# Reading a Nanobody Interface on a Protein Adenylyltransferase

The target, a protein adenylyltransferase: MARIYVDKESIAAFCHKHHIRRLSLFGSVLREDFAPDSDIDVLADFEPGHFPGLFGISRMERELSAILEGRRIDLRTAEDLSRYFRDDVLKEAEVQYAQG

The starting binder, a nanobody (VHH): QVQLQESGGGLVQAGGSLRLSCTTSGFTSSSYTNSWFRQAPGEEREFVGAIGRYGGLTGYADSVEGRFTISRDNAKNTFYLQMNSLKTEDTAVYYCARLGRRSTELLEPEDYDVWGQGTQVTVSS

Predicted starting complex, target first:
């Protein structure tokens, strides 16, 4: 369970704006070692044909930071996760938004 | 101590190629967005391109897209700027830089918290 307040309406609006089908949290934000200065690890699954470039990712991290208590955001997709951790991350991730 | 050091600058003929290197120390390069800027005499520092933290995503200024490529070698703590099809207007001092941890603007020099010393690239006609 996420250890940070997540405004579901703000997250849904963000995902709609950026063509995100599913947005999840993973990493320390779901665990007891989550600290006041910890980054928030976010996994985004984008609609086909709407994958952002580097500039788009940077804008999204800024916008998500404003939604998530001003914390530094580490926005990733499944494909840019390390193969070493990918399956474990996908199993542990907690969905905050899903299109449906 | 966090440091960046450019190398590989020099004189090259228009149409030629040159590869710059930025060797990093005191931090994990792949945990930061790292960028190249350039400054011609009498001009402000201009964004050239960046390589992101994950996945090797890159972004470039319009003036260099298609001609310049940024890459990273994490084992060597080094990232590179491969410059092809060089033009005289590419003449500048090239700087590598690290985007600040809390910074959000890739194009703004003020958002970068560590800079290299710069390496001169001169493109002759």
């Amino acid at each position: 369970m996420a250890r940070i307040y997540v405004d579901k309406e703000s997250i849904a609006a963000f995902c709609h704006k950026h063509h995100i089908r599913r947005l999840s949290l993973f990493g320390s934000v779901l665990r007891e070692d989550f600290a006041p200065d910890s980054d928030i690890d976010v996994l985004a699954d984008f609609e086909p044909g709407h994958f952002p470039g580097l500039f788009g990712i940077s804008r999204m991290e800024r916008e998500l930071s404003a939604i998530l208590e001003g914390r530094r955001i580490d926005l990733r997709t499944a494909e840019d996760l390390s193969r070493y951790f990918r399956d474990d991350v996908l199993k542990e991730a907690e969905v905050q938004y899903a299109q449906g | 101590q966090v440091q960046l050091q450019e190398s590989g600058g020099g004189l090259v003929q228009a149409g030629g190629s040159l590869r710059l290197s930025c060797t990093t120390s005191g931090f994990t390069s792949s945990s930061y967005t790292n960028s190249w800027f350039r400054q011609a005499p009498g001009e402000e520092r201009e964004f050239v391109g960046a390589i992101g933290r994950y996945g090797g995503l890159t972004g470039y200024a319009d003036s260099v897209e298609g001609r310049f490529t940024i890459s990273r070698d994490n084992a060597k703590n080094t990232f590179y700027l491969q410059m092809n099809s060089l033009k005289t207007e590419d003449t500048a001092v090239y700087y590598c830089a690290r985007l600040g941890r809390r910074s959000t603007e890739l194009l703004e020099p003020e958002d970068y918290d560590v800079w290299g010393q710069g390496t001169q690239v001169t493109v002759s006609s």

The target's site has a hydrophobic patch at the helical residues Leu54, Phe55 and Ile57. It also offers charges: Glu61 and Arg62 on a helix, Asp74 and Arg76 on a strand, and Asp37, Asp39, Arg72 and Asp80 in loops. The starting binder meets the patch with Phe47, Leu57 and Leu106, and the charged surface with Arg53, Tyr54, Arg101 and Thr104.

Every swap is in the binder, and numbering is sequential along each chain, with no antibody scheme applied. None of these binders has been made or tested; structures and binding outcomes alike are predictions.

## Trial 1: Gly52→Leu

Problem: Can you say whether the Gly52→Leu variant is expected to keep, gain or lose binding?

Solution: It is likely to lose a great deal. Gly52, in CDR2, only grazes the target's Leu54, and with leucine there the binder cannot be placed reliably. Glycine has no side chain, so this spot may lack room for a bulky one. The starting design remains the current lead.

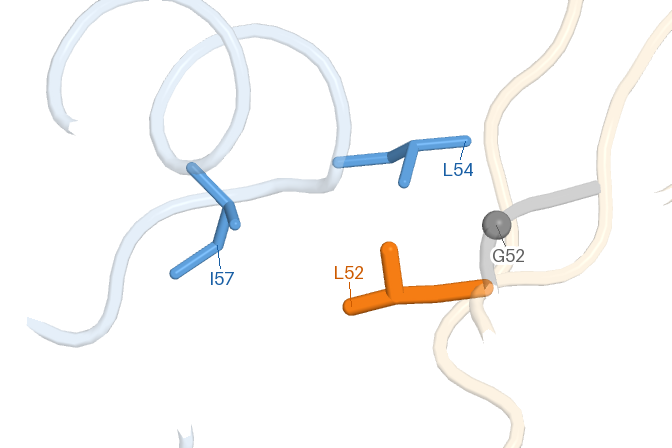
Gly52→Leu near target Leu54 and Ile57, with the old residue gray, the new side chain orange and the target's residues blue. The close-ups each come from a single predicted structure, whose polar contacts are dashed; the text counts only contacts that most of the models share.

## Trial 2: Leu57→Phe

Problem: Does Leu57→Phe cost us anything in predicted binding?

Solution: Yes, and heavily. Leu57 of CDR2 rests against the target's Leu54, while the variant finds no dependable binding position. Both side chains are hydrophobic, which suggests that size or shape matters here. We keep leucine.

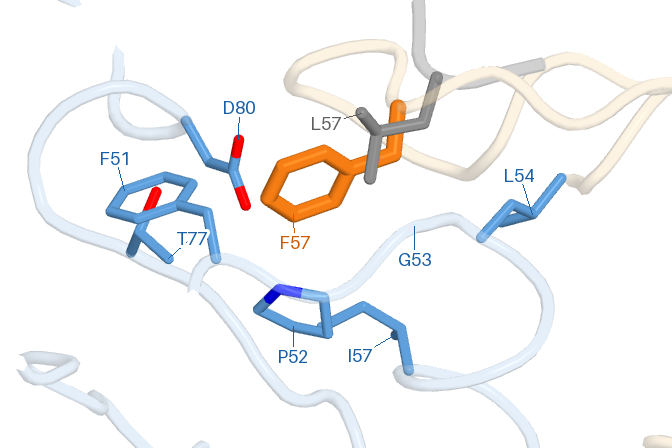
Leu57→Phe among target residues including Pro52, Gly53, Leu54 and Ile57.

## Trial 3: Gly59→Lys

Problem: Does Gly59→Lys weaken or strengthen predicted binding?

Solution: It weakens it. Gly59, also in CDR2, brushes the target's Leu54 and Phe55; with lysine, the binder's placement becomes uncertain. A long side chain may crowd this hydrophobic patch. The current lead stands.

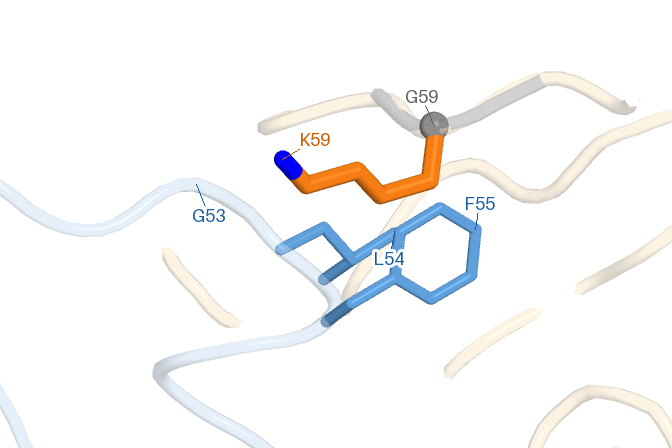
Gly59→Lys laid onto the earlier design's pose, beside target Gly53, Leu54 and Phe55.

## Trial 4: Ser31→Ala

Problem: Does Ser31→Ala help or hurt?

Solution: It is predicted to help. Neither residue at this CDR1 position holds a steady contact with the target, and elsewhere the binder's Tyr54 stops leaning on target Asp80. The contacts do not explain the gain. Ala31 is carried forward in the current lead.

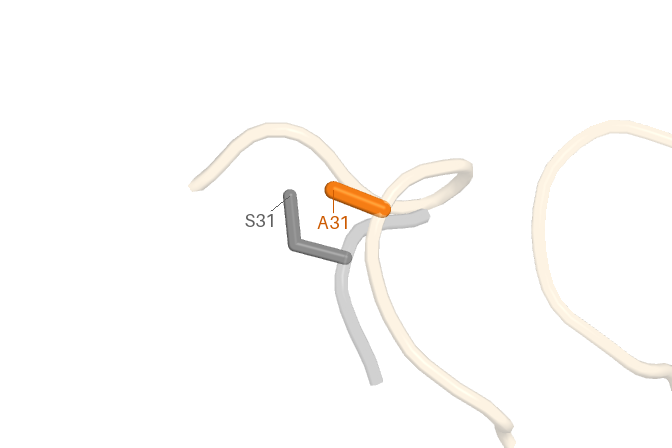
Ser31→Ala, with no target residue near enough to draw.

## Trial 5: Thr104→Ser and Leu107→Phe

Problem: Would you expect a variant with Thr104→Ser and Leu107→Phe to keep, gain or lose binding?

Solution: It is likely to keep about the same binding. In CDR3, Ser104 preserves threonine's packing and backbone hydrogen bond with target Arg62. Phe107 settles against target Phe55, which leucine only skims, and the binder's Leu106 picks up target Ser58. The added contact brings no clear benefit, and neither swap is kept.

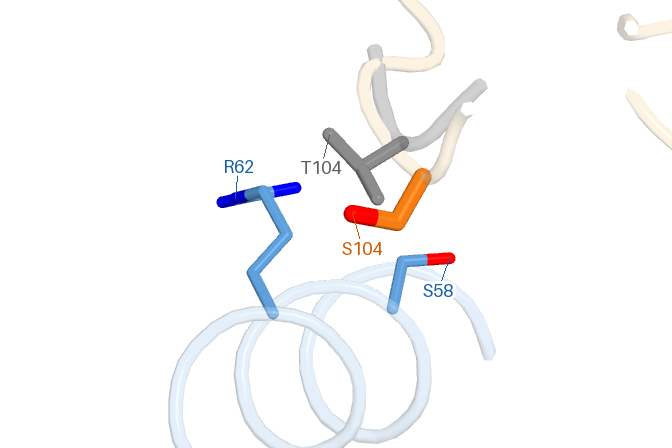
Thr104→Ser beside target Ser58 and Arg62.

## Trial 6: Glu105→Trp and Asp111→Glu

Problem: Do Glu105→Trp and Asp111→Glu cost us anything in binding?

Solution: No, the pair is predicted to gain binding. In CDR3, Glu105 forms a salt bridge with target Arg62, whereas Trp105 packs against that arginine. A broad aromatic ring can suit arginine's flat charged group and hydrocarbon stem. Position 111, in the same loop, has no lasting target contact either way. This trial cannot divide the credit, and both swaps enter the current lead.

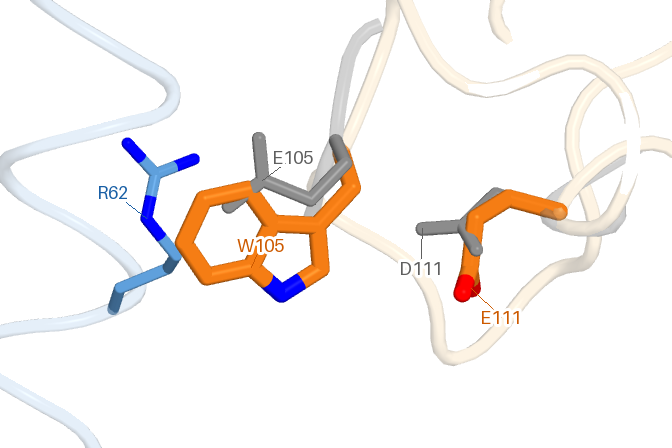
Glu105→Trp and Asp111→Glu, shown with target Arg62.

## Trial 7: Gly52→Leu

Problem: With CDR1 and CDR3 now altered, does Gly52→Leu weaken or strengthen predicted binding?

Solution: It weakens it sharply, as before. Glycine's faint contact with target Leu54 gives way to a complex with no trustworthy arrangement. The changes elsewhere apparently make no room for leucine, so Gly52 stays.

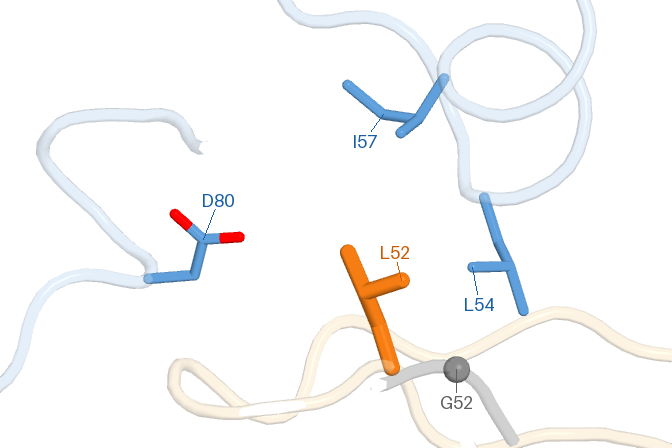
Gly52→Leu near target Leu54, Ile57 and Asp80.

## Trial 8: Arg101→Tyr

Problem: Does Arg101→Tyr help or hurt?

Solution: In the predictions, it helps. Arg101 of CDR3 makes a salt bridge with target Asp39, but also holds its positive charge close to target Arg72. Tyr101 retains the backbone hydrogen bond to Arg72, and it packs against and hydrogen-bonds to both target residues. Trading repulsion for a neutral ring with a hydroxyl plausibly outweighs the lost salt bridge. Tyr101 joins the current lead.

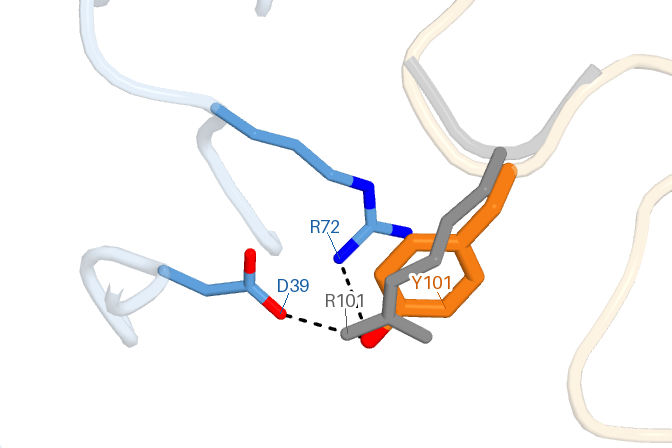
Arg101→Tyr beside target Asp39 and Arg72.

## Trial 9: Trp105→Glu

Problem: Is the Trp105→Glu variant expected to keep, gain or lose binding?

Solution: It is likely to lose binding. The salt bridge to target Arg62 returns in place of ring packing, and the binder's Thr104 loses touch with target Ser58. Because Glu111 remains, this swap isolates position 105: tryptophan is favored over the complementary charge. We keep Trp105.

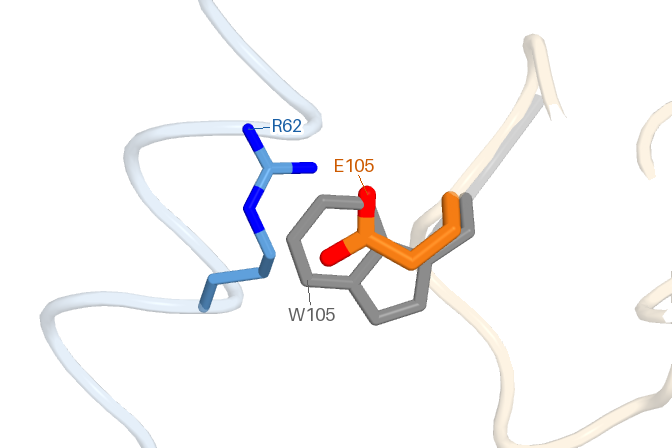
Trp105→Glu beside target Arg62.

## Trial 10: Gly59→Leu

Problem: Does Gly59→Leu cost us anything in predicted binding?

Solution: Yes, much of it is lost. Glycine lies lightly against target Leu54 and Phe55, and the leucine variant has no convincing fit. Since a hydrophobic side chain fares badly as well as a charged one, lack of space is a likelier cause than charge alone. Gly59 stays.

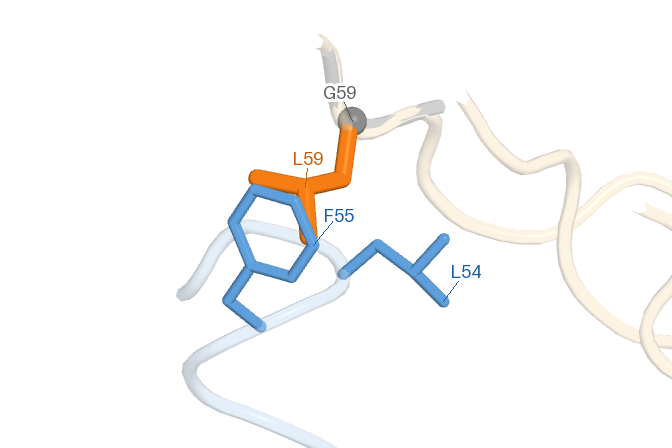
Gly59→Leu laid onto the earlier design's pose, beside target Leu54 and Phe55.

## Trial 11: Gly59→Phe and Trp105→Gly

Problem: Do Gly59→Phe and Trp105→Gly weaken or strengthen predicted binding?

Solution: They weaken it greatly. One swap adds a ring where glycine just reaches target Leu54 and Phe55; the other removes the ring lying on target Arg62. The binder's position can no longer be predicted reliably, and either swap or both could be responsible. Neither is kept.

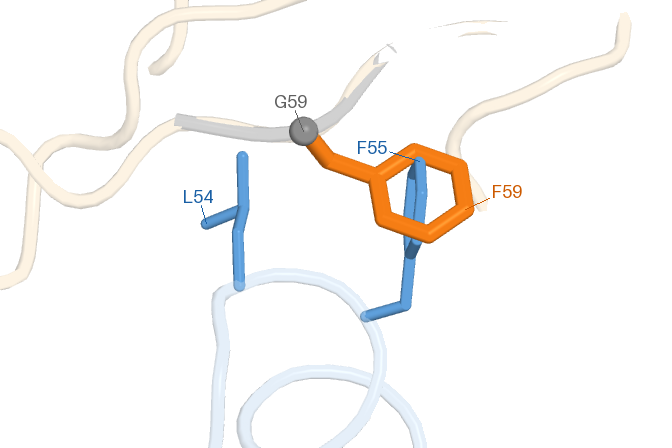
Gly59→Phe laid onto the earlier design's pose, beside target Leu54 and Phe55.

## Trial 12: Leu57→Phe

Problem: On the current lead, does Leu57→Phe help or hurt?

Solution: It is predicted to hurt badly. This time phenylalanine keeps leucine's contact with target Leu54 and also reaches target Ile57, so the contacts alone do not explain the loss. Taken with trial 2, the result suggests that a rigid ring fits less comfortably than leucine. Leu57 stays.

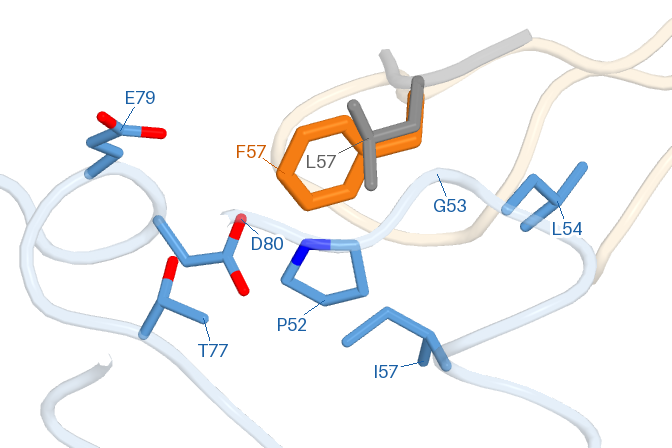
Leu57→Phe among target residues including Leu54, Ile57, Thr77 and Asp80.

## Trial 13: Leu106→Thr

Problem: Should we expect the Leu106→Thr variant to keep, gain or lose binding?

Solution: A large loss is likely. Leu106 of CDR3 nestles against target Leu54 and Phe55, and with threonine no reliable complex emerges. The shorter, more polar side chain probably covers these hydrophobic residues poorly. The current lead is unchanged.

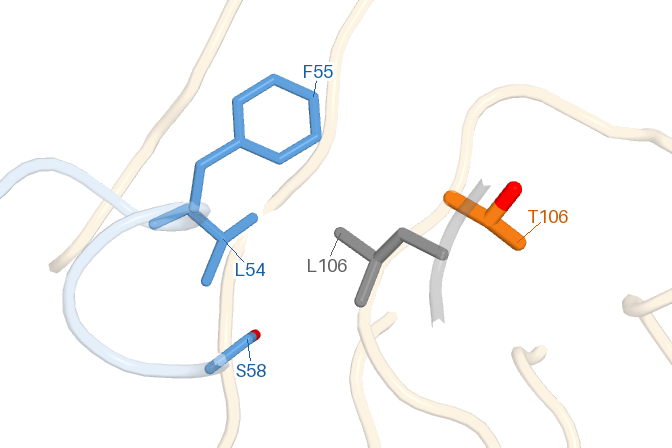
Leu106→Thr beside target Leu54, Phe55 and Ser58.

## Trial 14: Arg102→Ser

Problem: Does Arg102→Ser cost us anything in binding?

Solution: Yes, the predicted cost is large. Arg102 of CDR3 forms a salt bridge with target Asp39, hydrogen-bonds to the backbone of target Asp37 and lies against target Arg72. Serine retains only a glancing contact with Arg72, so both reach and positive charge appear to matter. We keep Arg102.

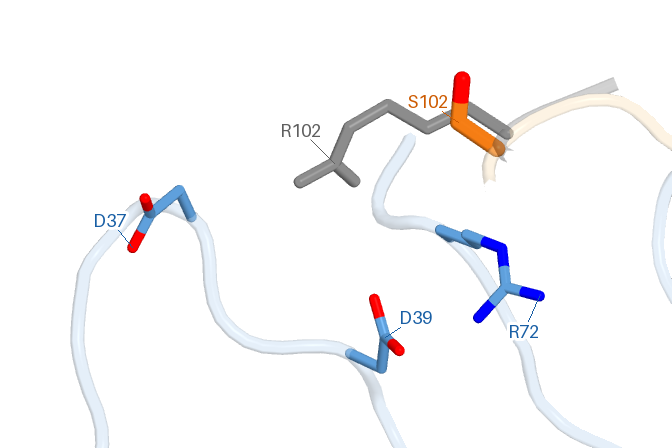
Arg102→Ser near target Asp37, Asp39 and Arg72.

## Trial 15: Leu106→Phe

Problem: Does Leu106→Phe weaken or strengthen predicted binding?

Solution: It weakens it. Phe106 still meets target Leu54 and Phe55 and adds target Ser58. However, the binder's framework residue Phe47 loses its contact with Phe55, and its Thr104 loses Ser58. The larger ring seems to gain contact at its neighbors' expense. Leu106 stays.

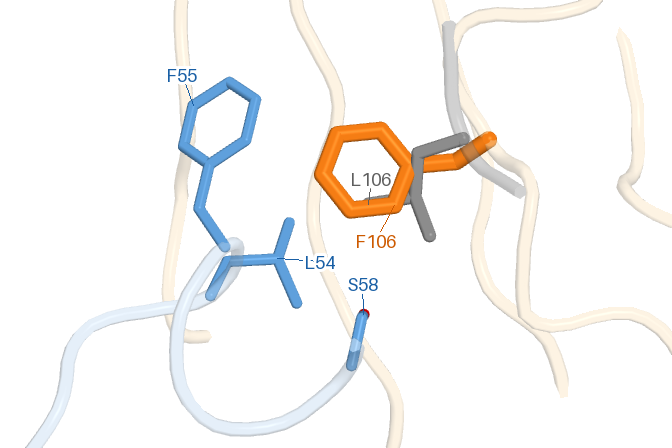
Leu106→Phe beside target Leu54, Phe55 and Ser58.

## Trial 16: Arg53→Ser and Tyr54→His

Problem: Do Arg53→Ser and Tyr54→His help or hurt?

Solution: Together they are predicted to hurt. In CDR2, Arg53 forms salt bridges with target Glu61 and Asp74, though it sits near the like charge of target Arg72. Ser53 instead makes a backbone hydrogen bond to target Arg76. His54 keeps tyrosine's packing against Arg76, adds target Ile57, and hydrogen-bonds to target Glu61 and the backbone of target Leu75. Meanwhile the binder's Tyr101 loses a hydrogen bond to Arg72.

The new contacts may not repay the lost salt bridges, but we cannot blame either swap alone. Both are set aside.

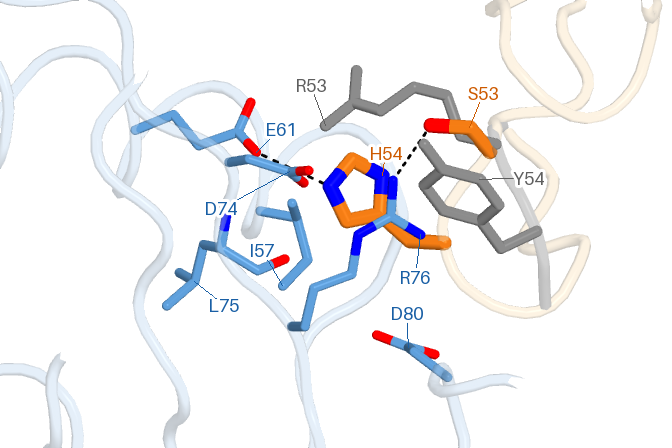
Arg53→Ser and Tyr54→His, with the old binder laid onto the new pose, near target Ile57, Glu61, Asp74, Leu75 and Arg76.

## Trial 17: Trp105→Ser

Problem: Do you expect the Trp105→Ser variant to keep, gain or lose binding?

Solution: It is likely to lose heavily. Tryptophan lies on target Arg62, while serine makes no consistent target contact. The binder's Thr104 also loses target Ser58, although its Tyr54 gains a hydrogen bond to target Asp74. Serine is presumably too short to engage Arg62 as tryptophan or glutamate can. Trp105 stays.

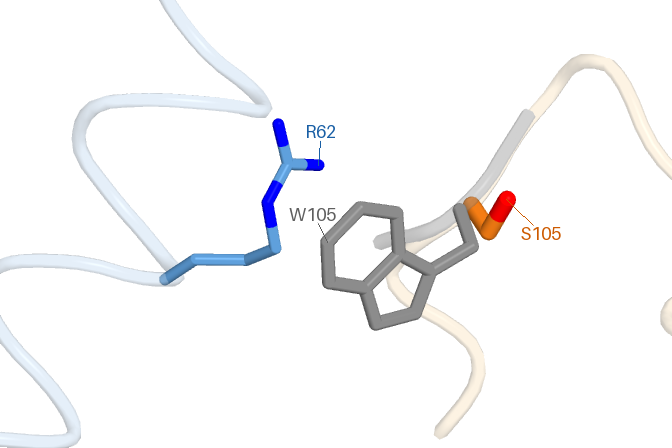
Trp105→Ser near target Arg62.

## The resulting design

The best design in the series comes from trial 8 and carries Ser31→Ala, Arg101→Tyr, Glu105→Trp and Asp111→Glu. It is predicted to bind far better than the start, and its interface is modelled with confidence.

Its sequence: QVQLQESGGGLVQAGGSLRLSCTTSGFTSSAYTNSWFRQAPGEEREFVGAIGRYGGLTGYADSVEGRFTISRDNAKNTFYLQMNSLKTEDTAVYYCARLGYRSTWLLEPEEYDVWGQGTQVTVSS

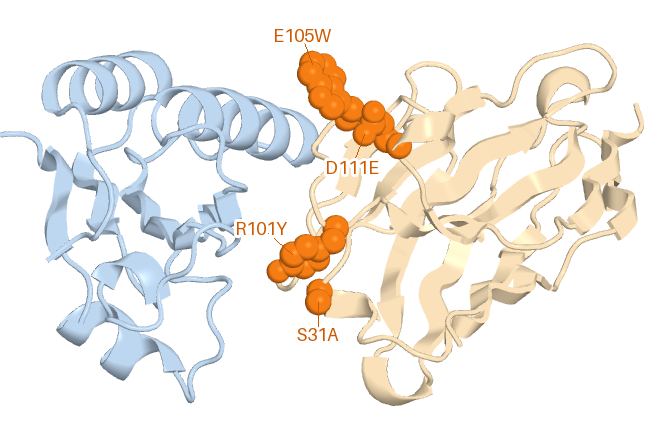
The whole final complex, with the target pale blue, the binder pale orange and the side chains that differ from the start as orange spheres.

## What does this target want from a binder?

At the target's Leu54 and Phe55, the predictions favor hydrophobic side chains of closely matched size: binder Leu57 and Leu106, alongside Phe47. They disfavor phenylalanine at either leucine and threonine at 106. At binder positions 52 and 59 they favor glycine over the bulky replacements tried, probably because space is tight.

Around the target's Asp39 and Arg72, they favor a neutral, hydrogen-bonding ring at binder Tyr101 and a long, positive side chain at Arg102. Against target Arg62, they prefer binder Trp105 to glutamate and strongly prefer it to serine, while Thr104 supplies a backbone hydrogen bond. Toward target Glu61, Asp74 and Arg76, they favor keeping binder Arg53 and Tyr54, which are tested only as a pair. Binder Ala31 is also favored, for reasons the contacts do not show, and Glu111 has no demonstrated benefit of its own.

Overall, the predictions favor a snug fit over the hydrophobic patch and long or broad side chains against the charged surface, avoiding extra bulk at the first and shortened side chains at the second.